A minibinder against an HTH-type transcriptional regulator from Halioxenophilus

A tryptophan is the most distinctive residue of this site, a broad indole ring on a largely helical surface with phenylalanines, leucines and a scattering of charged side chains. The target is an HTH-type transcriptional regulator from Halioxenophilus, possibly just one domain of it, and the binder is an 87-residue miniprotein. All structures and binding outcomes here are computed predictions, not measurements.

The target sequence is: MSNDNLNEAEMQFVNAFSALLAPWGLAPATGKVLGFLFLKQKPVSVDEIAGALKMSRVGAWNSAKGLEAFGHIRSTTLSGTKKVLYSPSSDYSAVLVQQAQLIGSVGNLLRNCAENIAEDSEAMDALSKRAHVYTALCHSMITKLEELMAEVSKG

The starting binder is: MDSDEKRERLARYSKILPKIYRLIKRAFGETVEDIEEIIREAGADDGGGDDDDDDDDLDADLPEVPPLVKDFFLTLLLIYFQARFAR

This is the structural model for those sequences.
């Protein structure tokens, strides 16, 4: 029987992890699930999450699905079963590139609207300015990603 | 993993967590400043306000930005955590 209970230090870590992520838009329960998965570093089921964090199975499932939808965790199915296991992503860089590219795509859409849909020069100018902001944001995000990945690679 | 190794790993994570957070929060703030300057240069709504209240307070609210931007920097936090947790 595996030990699913968290000791005091582990719970303090999970709570601190969750508190640091709240300003970034994660609900407290969702932040705790993410912190638990980082602490475990092994694939775990919804039942294990619920048991360790003392939350309902539905609550753990909702938090895990939300994290998975944004690419913050991944799921796999245990071979030969229908059991779903969750773990931290092994490669967040693909997720980051996709997120930055989405911002760039919004910029491209706005630019296309300025050129092809805008009814007058005021509308065209407003759309073009917004498109420029999104394009610049995409560039800045990619630059920050490249800088931070270089730091991680150095060790 | 025995309980001593588990405890030492947890202590390391707890010490590293705020340092990584401050690094990512600074990168986020720099990105926001870049975008605000681009908006100002475009001639949009430049009130000339002075927002000189930055610090390293971990509990301070973040500037208002599109949710996807916050999600991007949250994901950068996760990259750094995972890289450090693997060591």

Each candidate is made from the best design so far, the baseline, and compared with it. At the outset the model cannot place the binder on the target with confidence, so its residues have no contacts we can trust.

The first candidate combines K6R and S14I in the binder's first helix. Taken together, they are predicted to leave binding about as tight as the baseline's, and neither is kept. Arg6 only grazes the target's Glu10, while Ile14 rests against the target's Phe13. An aliphatic side chain on an aromatic ring is reasonable chemistry, but it is apparently not enough here.

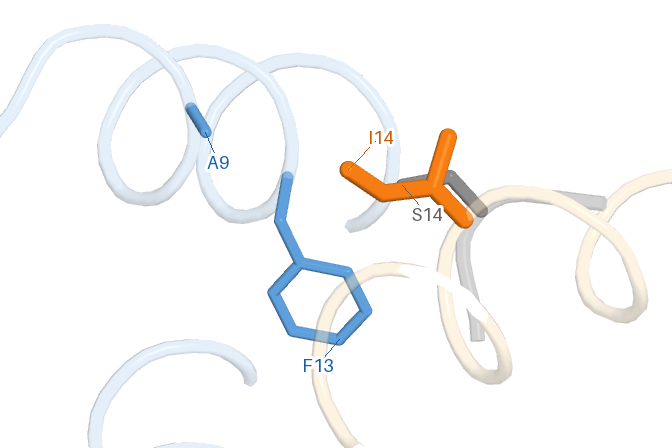
S14I beside the target's Ala9 and Phe13, with the old side chain in gray, the new one in orange and target residues in blue. Dashes in these pictures mark polar contacts in a single prediction; only those that persist from model to model count as bonds in the text.

I38L moves the branch point of a first-helix side chain that has no known partner. The variant is predicted to preserve affinity, and the baseline stands. The binder still has no reliable placement, so we learn little about what this position prefers.

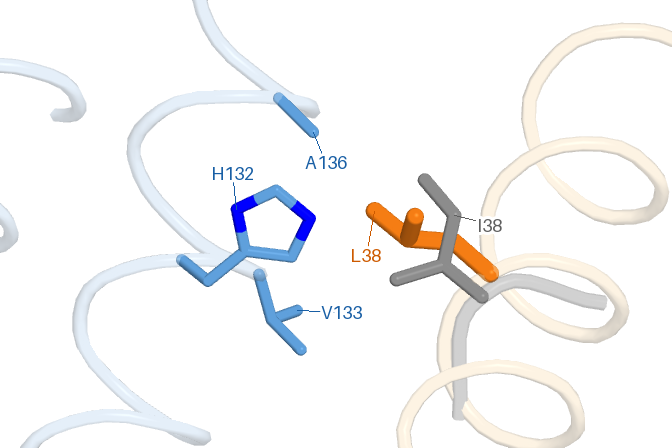
I38L with the target's His132, Val133 and Ala136.

L17E and E30M, also in the first helix, put a charge in place of a leucine and remove one further along. Neither old residue has an assignable contact. With both in place, the binder is predicted to underperform the baseline, and the pair is dropped. The docking remains uncertain, so contacts cannot explain the loss. Glutamate would be costly if position 17 needs to be buried, but the two edits cannot be separated.

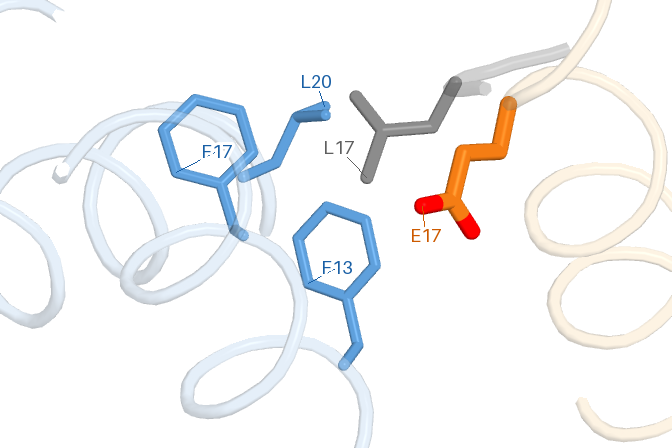
L17E with the target's Phe13, Phe17 and Leu20.

L58N puts a small amide in the binder's acidic connecting loop, replacing a leucine with no established contact. The model suggests that this leaves predicted affinity about where it was, and the edit is not retained. Asn58 forms no lasting contact with the target, which may be why it matters so little.

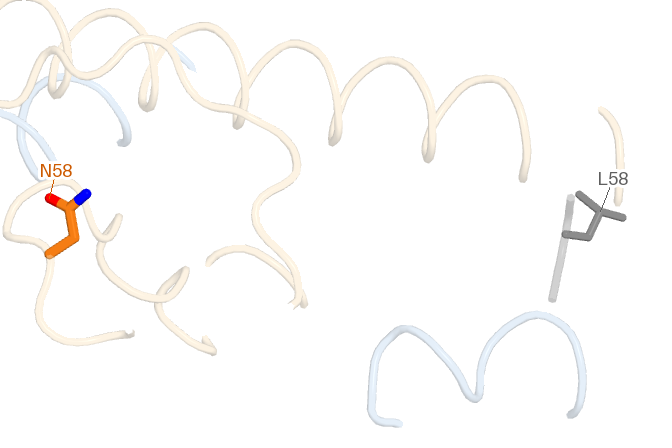
L58N, with the old binder laid onto the new pose and no target residue close enough to draw.

L62M, further along the loop, exchanges another leucine of unknown surroundings for a more flexible hydrophobic residue. This variant is expected to bind on par with the baseline, so Leu62 stays. Again there is no trustworthy complex to interpret.

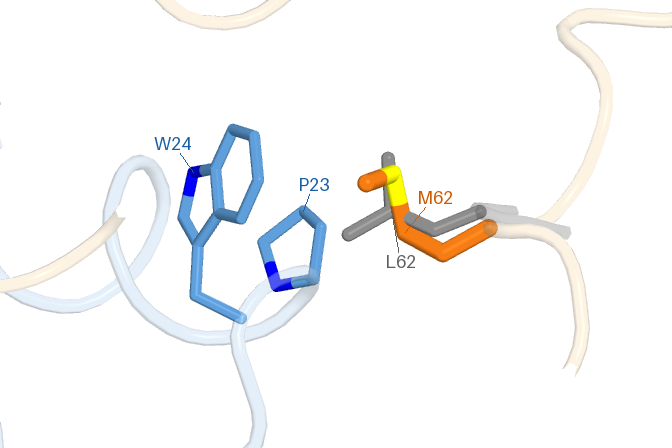
L62M with the target's Pro23 and Trp24.

F72L replaces an aromatic ring in the binder's second helix, also without a defined partner, with a smaller aliphatic group. The variant shows essentially unchanged binding in the prediction and is set aside. Since neither version docks convincingly, the tie does not tell us that leucine and phenylalanine are equivalent in a formed interface.

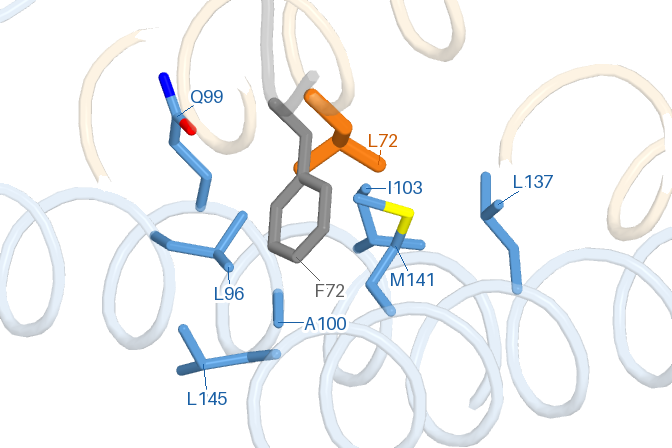
F72L among the target's Leu96, Gln99, Ile103, Leu137 and Met141.

D34E and Q82L come together, lengthening an acid in the first helix and replacing an amide in the second with a hydrophobic side chain. Neither old residue has contacts we can assign. This candidate is predicted to bind more tightly than the baseline, and it becomes the new baseline, carrying both edits forward. Glu34 hydrogen-bonds to the target's Ser140, and Leu82 packs against the target's Phe38. The extra methylene plausibly brings the carboxylate within reach of the serine, and leucine should cover an aromatic ring better than glutamine does. Either or both could account for the gain.

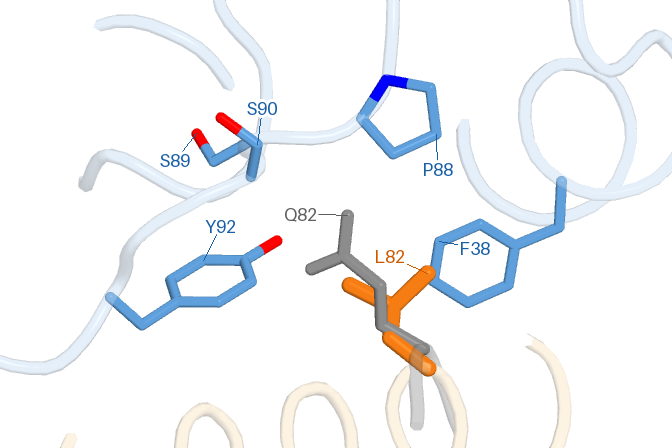
Q82L with the target's Phe38, Ser89 and Tyr92.

R7D reverses the charge of a residue near the binder's N-terminus, where the arginine has no persistent contact with the target. The edit is predicted to be neutral for affinity and is not kept. Asp7 just brushes the target's Asn7, so this position is probably too peripheral for its charge to count.

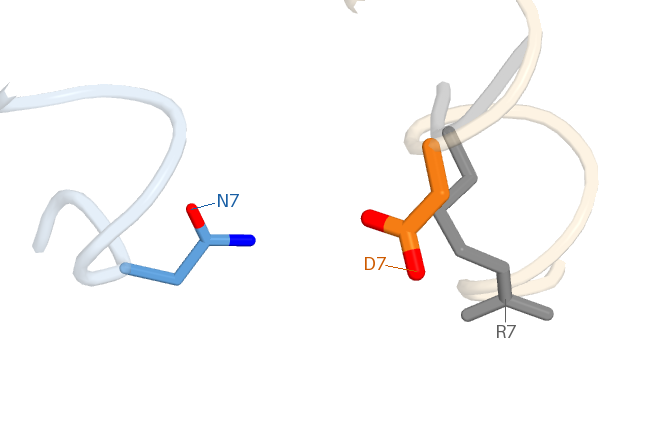
R7D beside the target's Asn7.

I79M alters a second-helix residue that packs against the target's Tyr92 and Leu96. With methionine in place, the binder is predicted to outperform the baseline by a wide margin, and the edit is carried forward. Met79 keeps both partners and also reaches the target's Leu145 and Leu148. The likely reason is shape: isoleucine is bulky close to the backbone, whereas methionine is long and unbranched, and can extend across a hydrophobic patch formed by two target helices. The gain comes even though the binder's Tyr13 loses its packing on the target's Phe13 and Leu39 and its hydrogen bond to Gln41.

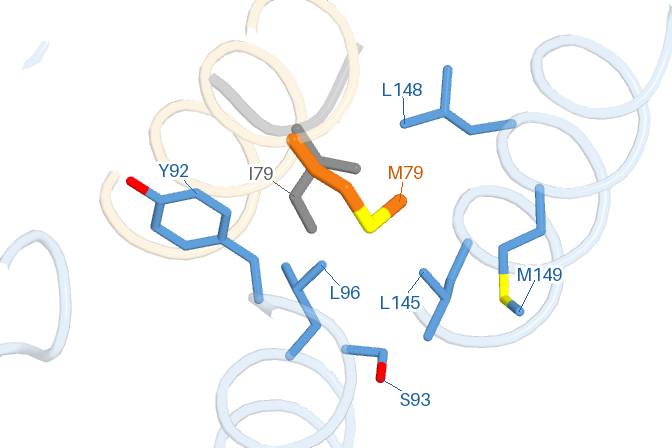
I79M among the target's Tyr92, Leu96, Leu145 and Leu148.

F85M changes a ring near the end of the second helix that lies against the target's Phe38. The model suggests that this leaves predicted affinity higher than before, so Met85 joins the baseline. It packs on the same Phe38, and the binder's Tyr13 regains its contact with the target's Phe13. A flexible side chain may let the neighbouring groups settle better than a rigid ring does, though the contacts at position 85 alone do not explain the improvement.

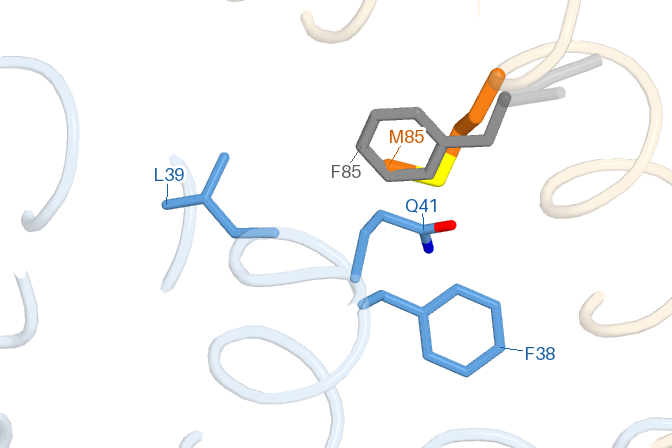
F85M with the target's Phe38, Leu39 and Gln41.

R7D now returns on this baseline, where Arg7 still has no regular partner on the target. The variant is expected to bind about as well as the baseline, and the arginine stays. Asp7 finds no partner either. Elsewhere, a close approach of like charges, between the binder's Asp46 and the target's Asp125, disappears without evident benefit.

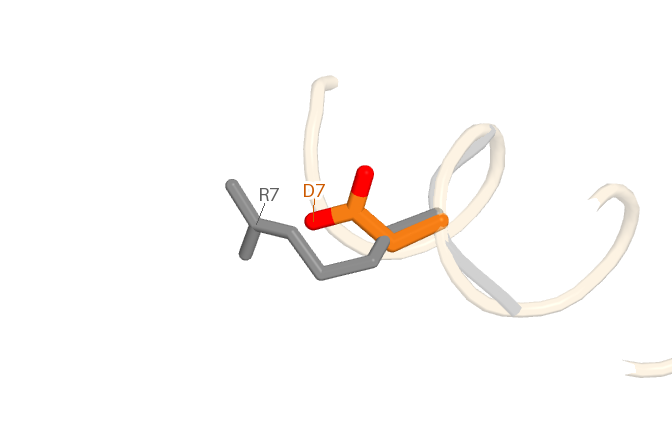
R7D, with no target residue near enough to draw.

The next candidate pairs R7D with L23K, both at first-helix positions that make no consistent contact with the target. It shows much the same predicted binding, and neither edit is adopted. Asp7 again skims the target's Asn7, while Lys23 forms a salt bridge with the target's Glu151. An ion pair at the rim of an interface competes with water and ties down a mobile side chain, which could explain why it brings no visible return.

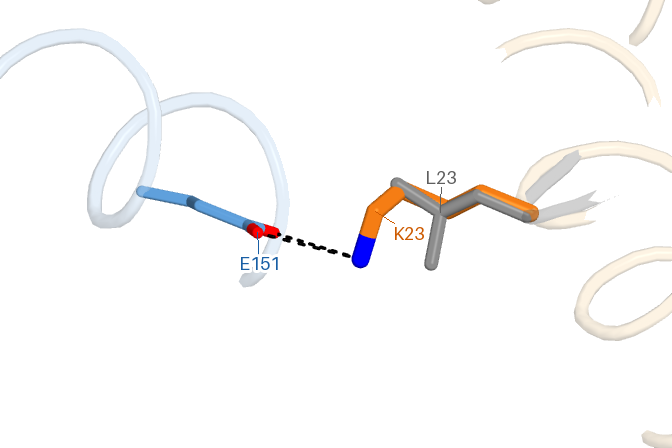
L23K with the target's Glu151.

F72Y adds a hydroxyl to a binder ring that, in the current baseline, packs against the target's Leu96, Gln99 and Met141. Taken alone, this edit is predicted to make binding far weaker, and it is rejected. Of those partners Tyr72 keeps only Gln99. The binder's Ala27 also comes away from the target's Lys144, and its Ala83 from the target's Val152, so the disturbance involves both helices. My reading is that this mostly nonpolar pocket cannot take a longer, polar-tipped ring without unsettling the interface.

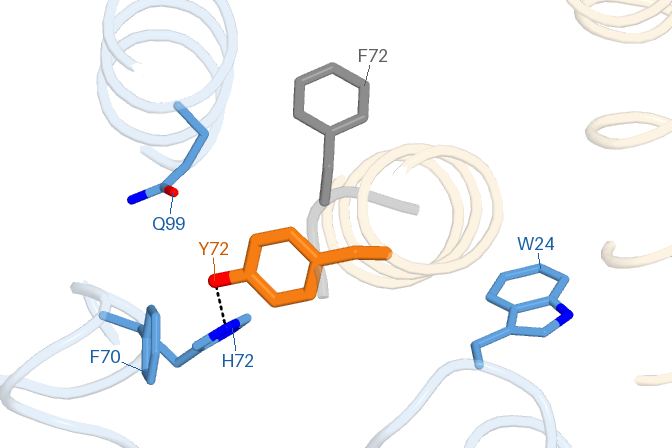
F72Y with the target's Trp24, Phe70, His72 and Gln99, the old binder laid onto the new pose.

I35M acts on a first-helix isoleucine that sits against the target's Val133, Ala136 and Leu137. The variant is predicted to maintain affinity, and the baseline is unchanged. Met35 holds Val133 and Leu137 but gives up Ala136. Elsewhere the binder's Thr75 gains a hydrogen bond to the target's Gln99, and the binder's Asp46 no longer crowds the target's Asp125. Unlike the same substitution at position 79, this one reaches no new partner, so the extra length seems to have nothing to fill.

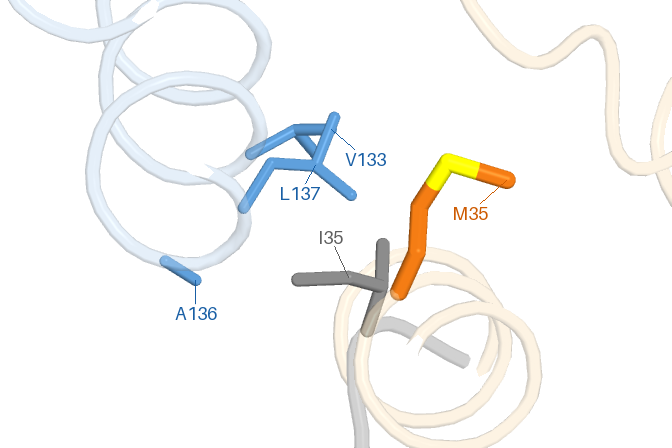
I35M with the target's Val133, Ala136 and Leu137.

L17M is then combined with F72Y. The binder's Leu17 packs on the target's Phe17 and Leu20, and its Phe72 on Leu96, Gln99 and Met141. With both edits in place, the binder is predicted to underperform the baseline, and they are discarded. Met17 keeps the leucine's partners and adds the target's Phe13 and Ala16. Tyr72 retains Leu96 and Met141 and hydrogen-bonds to the Met141 backbone, but loses Gln99. Further off, the binder's Met79 picks up the target's Met149, and the Asp46 repulsion goes while another appears between the binder's Glu30 and the target's Glu147. Given its result alone, tyrosine is the likelier cause, even with a hydrogen bond for its hydroxyl. The loss is smaller this time, but L17M is never tested by itself, so its contribution is uncertain.

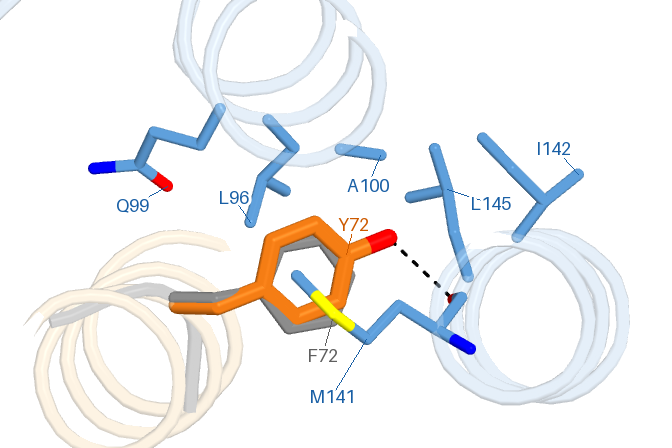
F72Y among the target's Leu96, Gln99, Met141 and Leu145.

The best design overall carries D34E, I79M, Q82L and F85M. It has a confidently modelled interface and is predicted to bind far better than the start.

Its sequence is: MDSDEKRERLARYSKILPKIYRLIKRAFGETVEEIEEIIREAGADDGGGDDDDDDDDLDADLPEVPPLVKDFFLTLLLMYFLARMAR

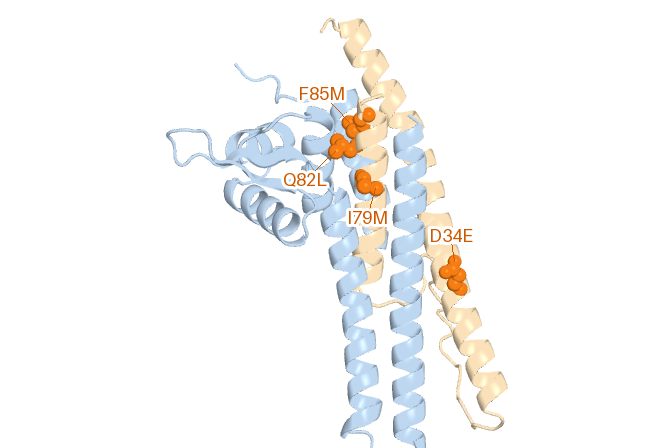
The final complex, with the target in pale blue, the binder in pale orange and the side chains that differ from the start as orange spheres.

What the predictions favor against this target is a broad hydrophobic face, supplied largely by the binder's second helix. Position 79 is best served by a long, unbranched side chain, and in the final model its methionine touches the target's Tyr92, Ser93, Leu96 and Leu148. Position 72 does better with phenylalanine than tyrosine against Leu96, Gln99 and Met141. Around the target's Phe38, the favored arrangement is leucine at 82 and methionine at 85, beside the binder's unedited Leu78 and Phe81. The target's tryptophan, Trp24, is covered by the binder's Tyr21, Phe28, Lys70 and Phe73, although no edit tests them.

On the first helix, the model places nonpolar side chains at 17, against the target's Phe17 and Leu20, and at 35, against Val133 and Leu137. Glutamates at 30 and 34 pair with the target's Lys144, and Glu34 also bonds to Ser140, bearing in mind that D34E and Q82L are only assessed together. The predictions argue against a hydroxyl at 72 and, less firmly, against combining an acid at 17 with loss of the one at 30. They offer little reward for charge changes at the rim or for the loop edits tried, and they favor methionine at some positions without making it a general remedy.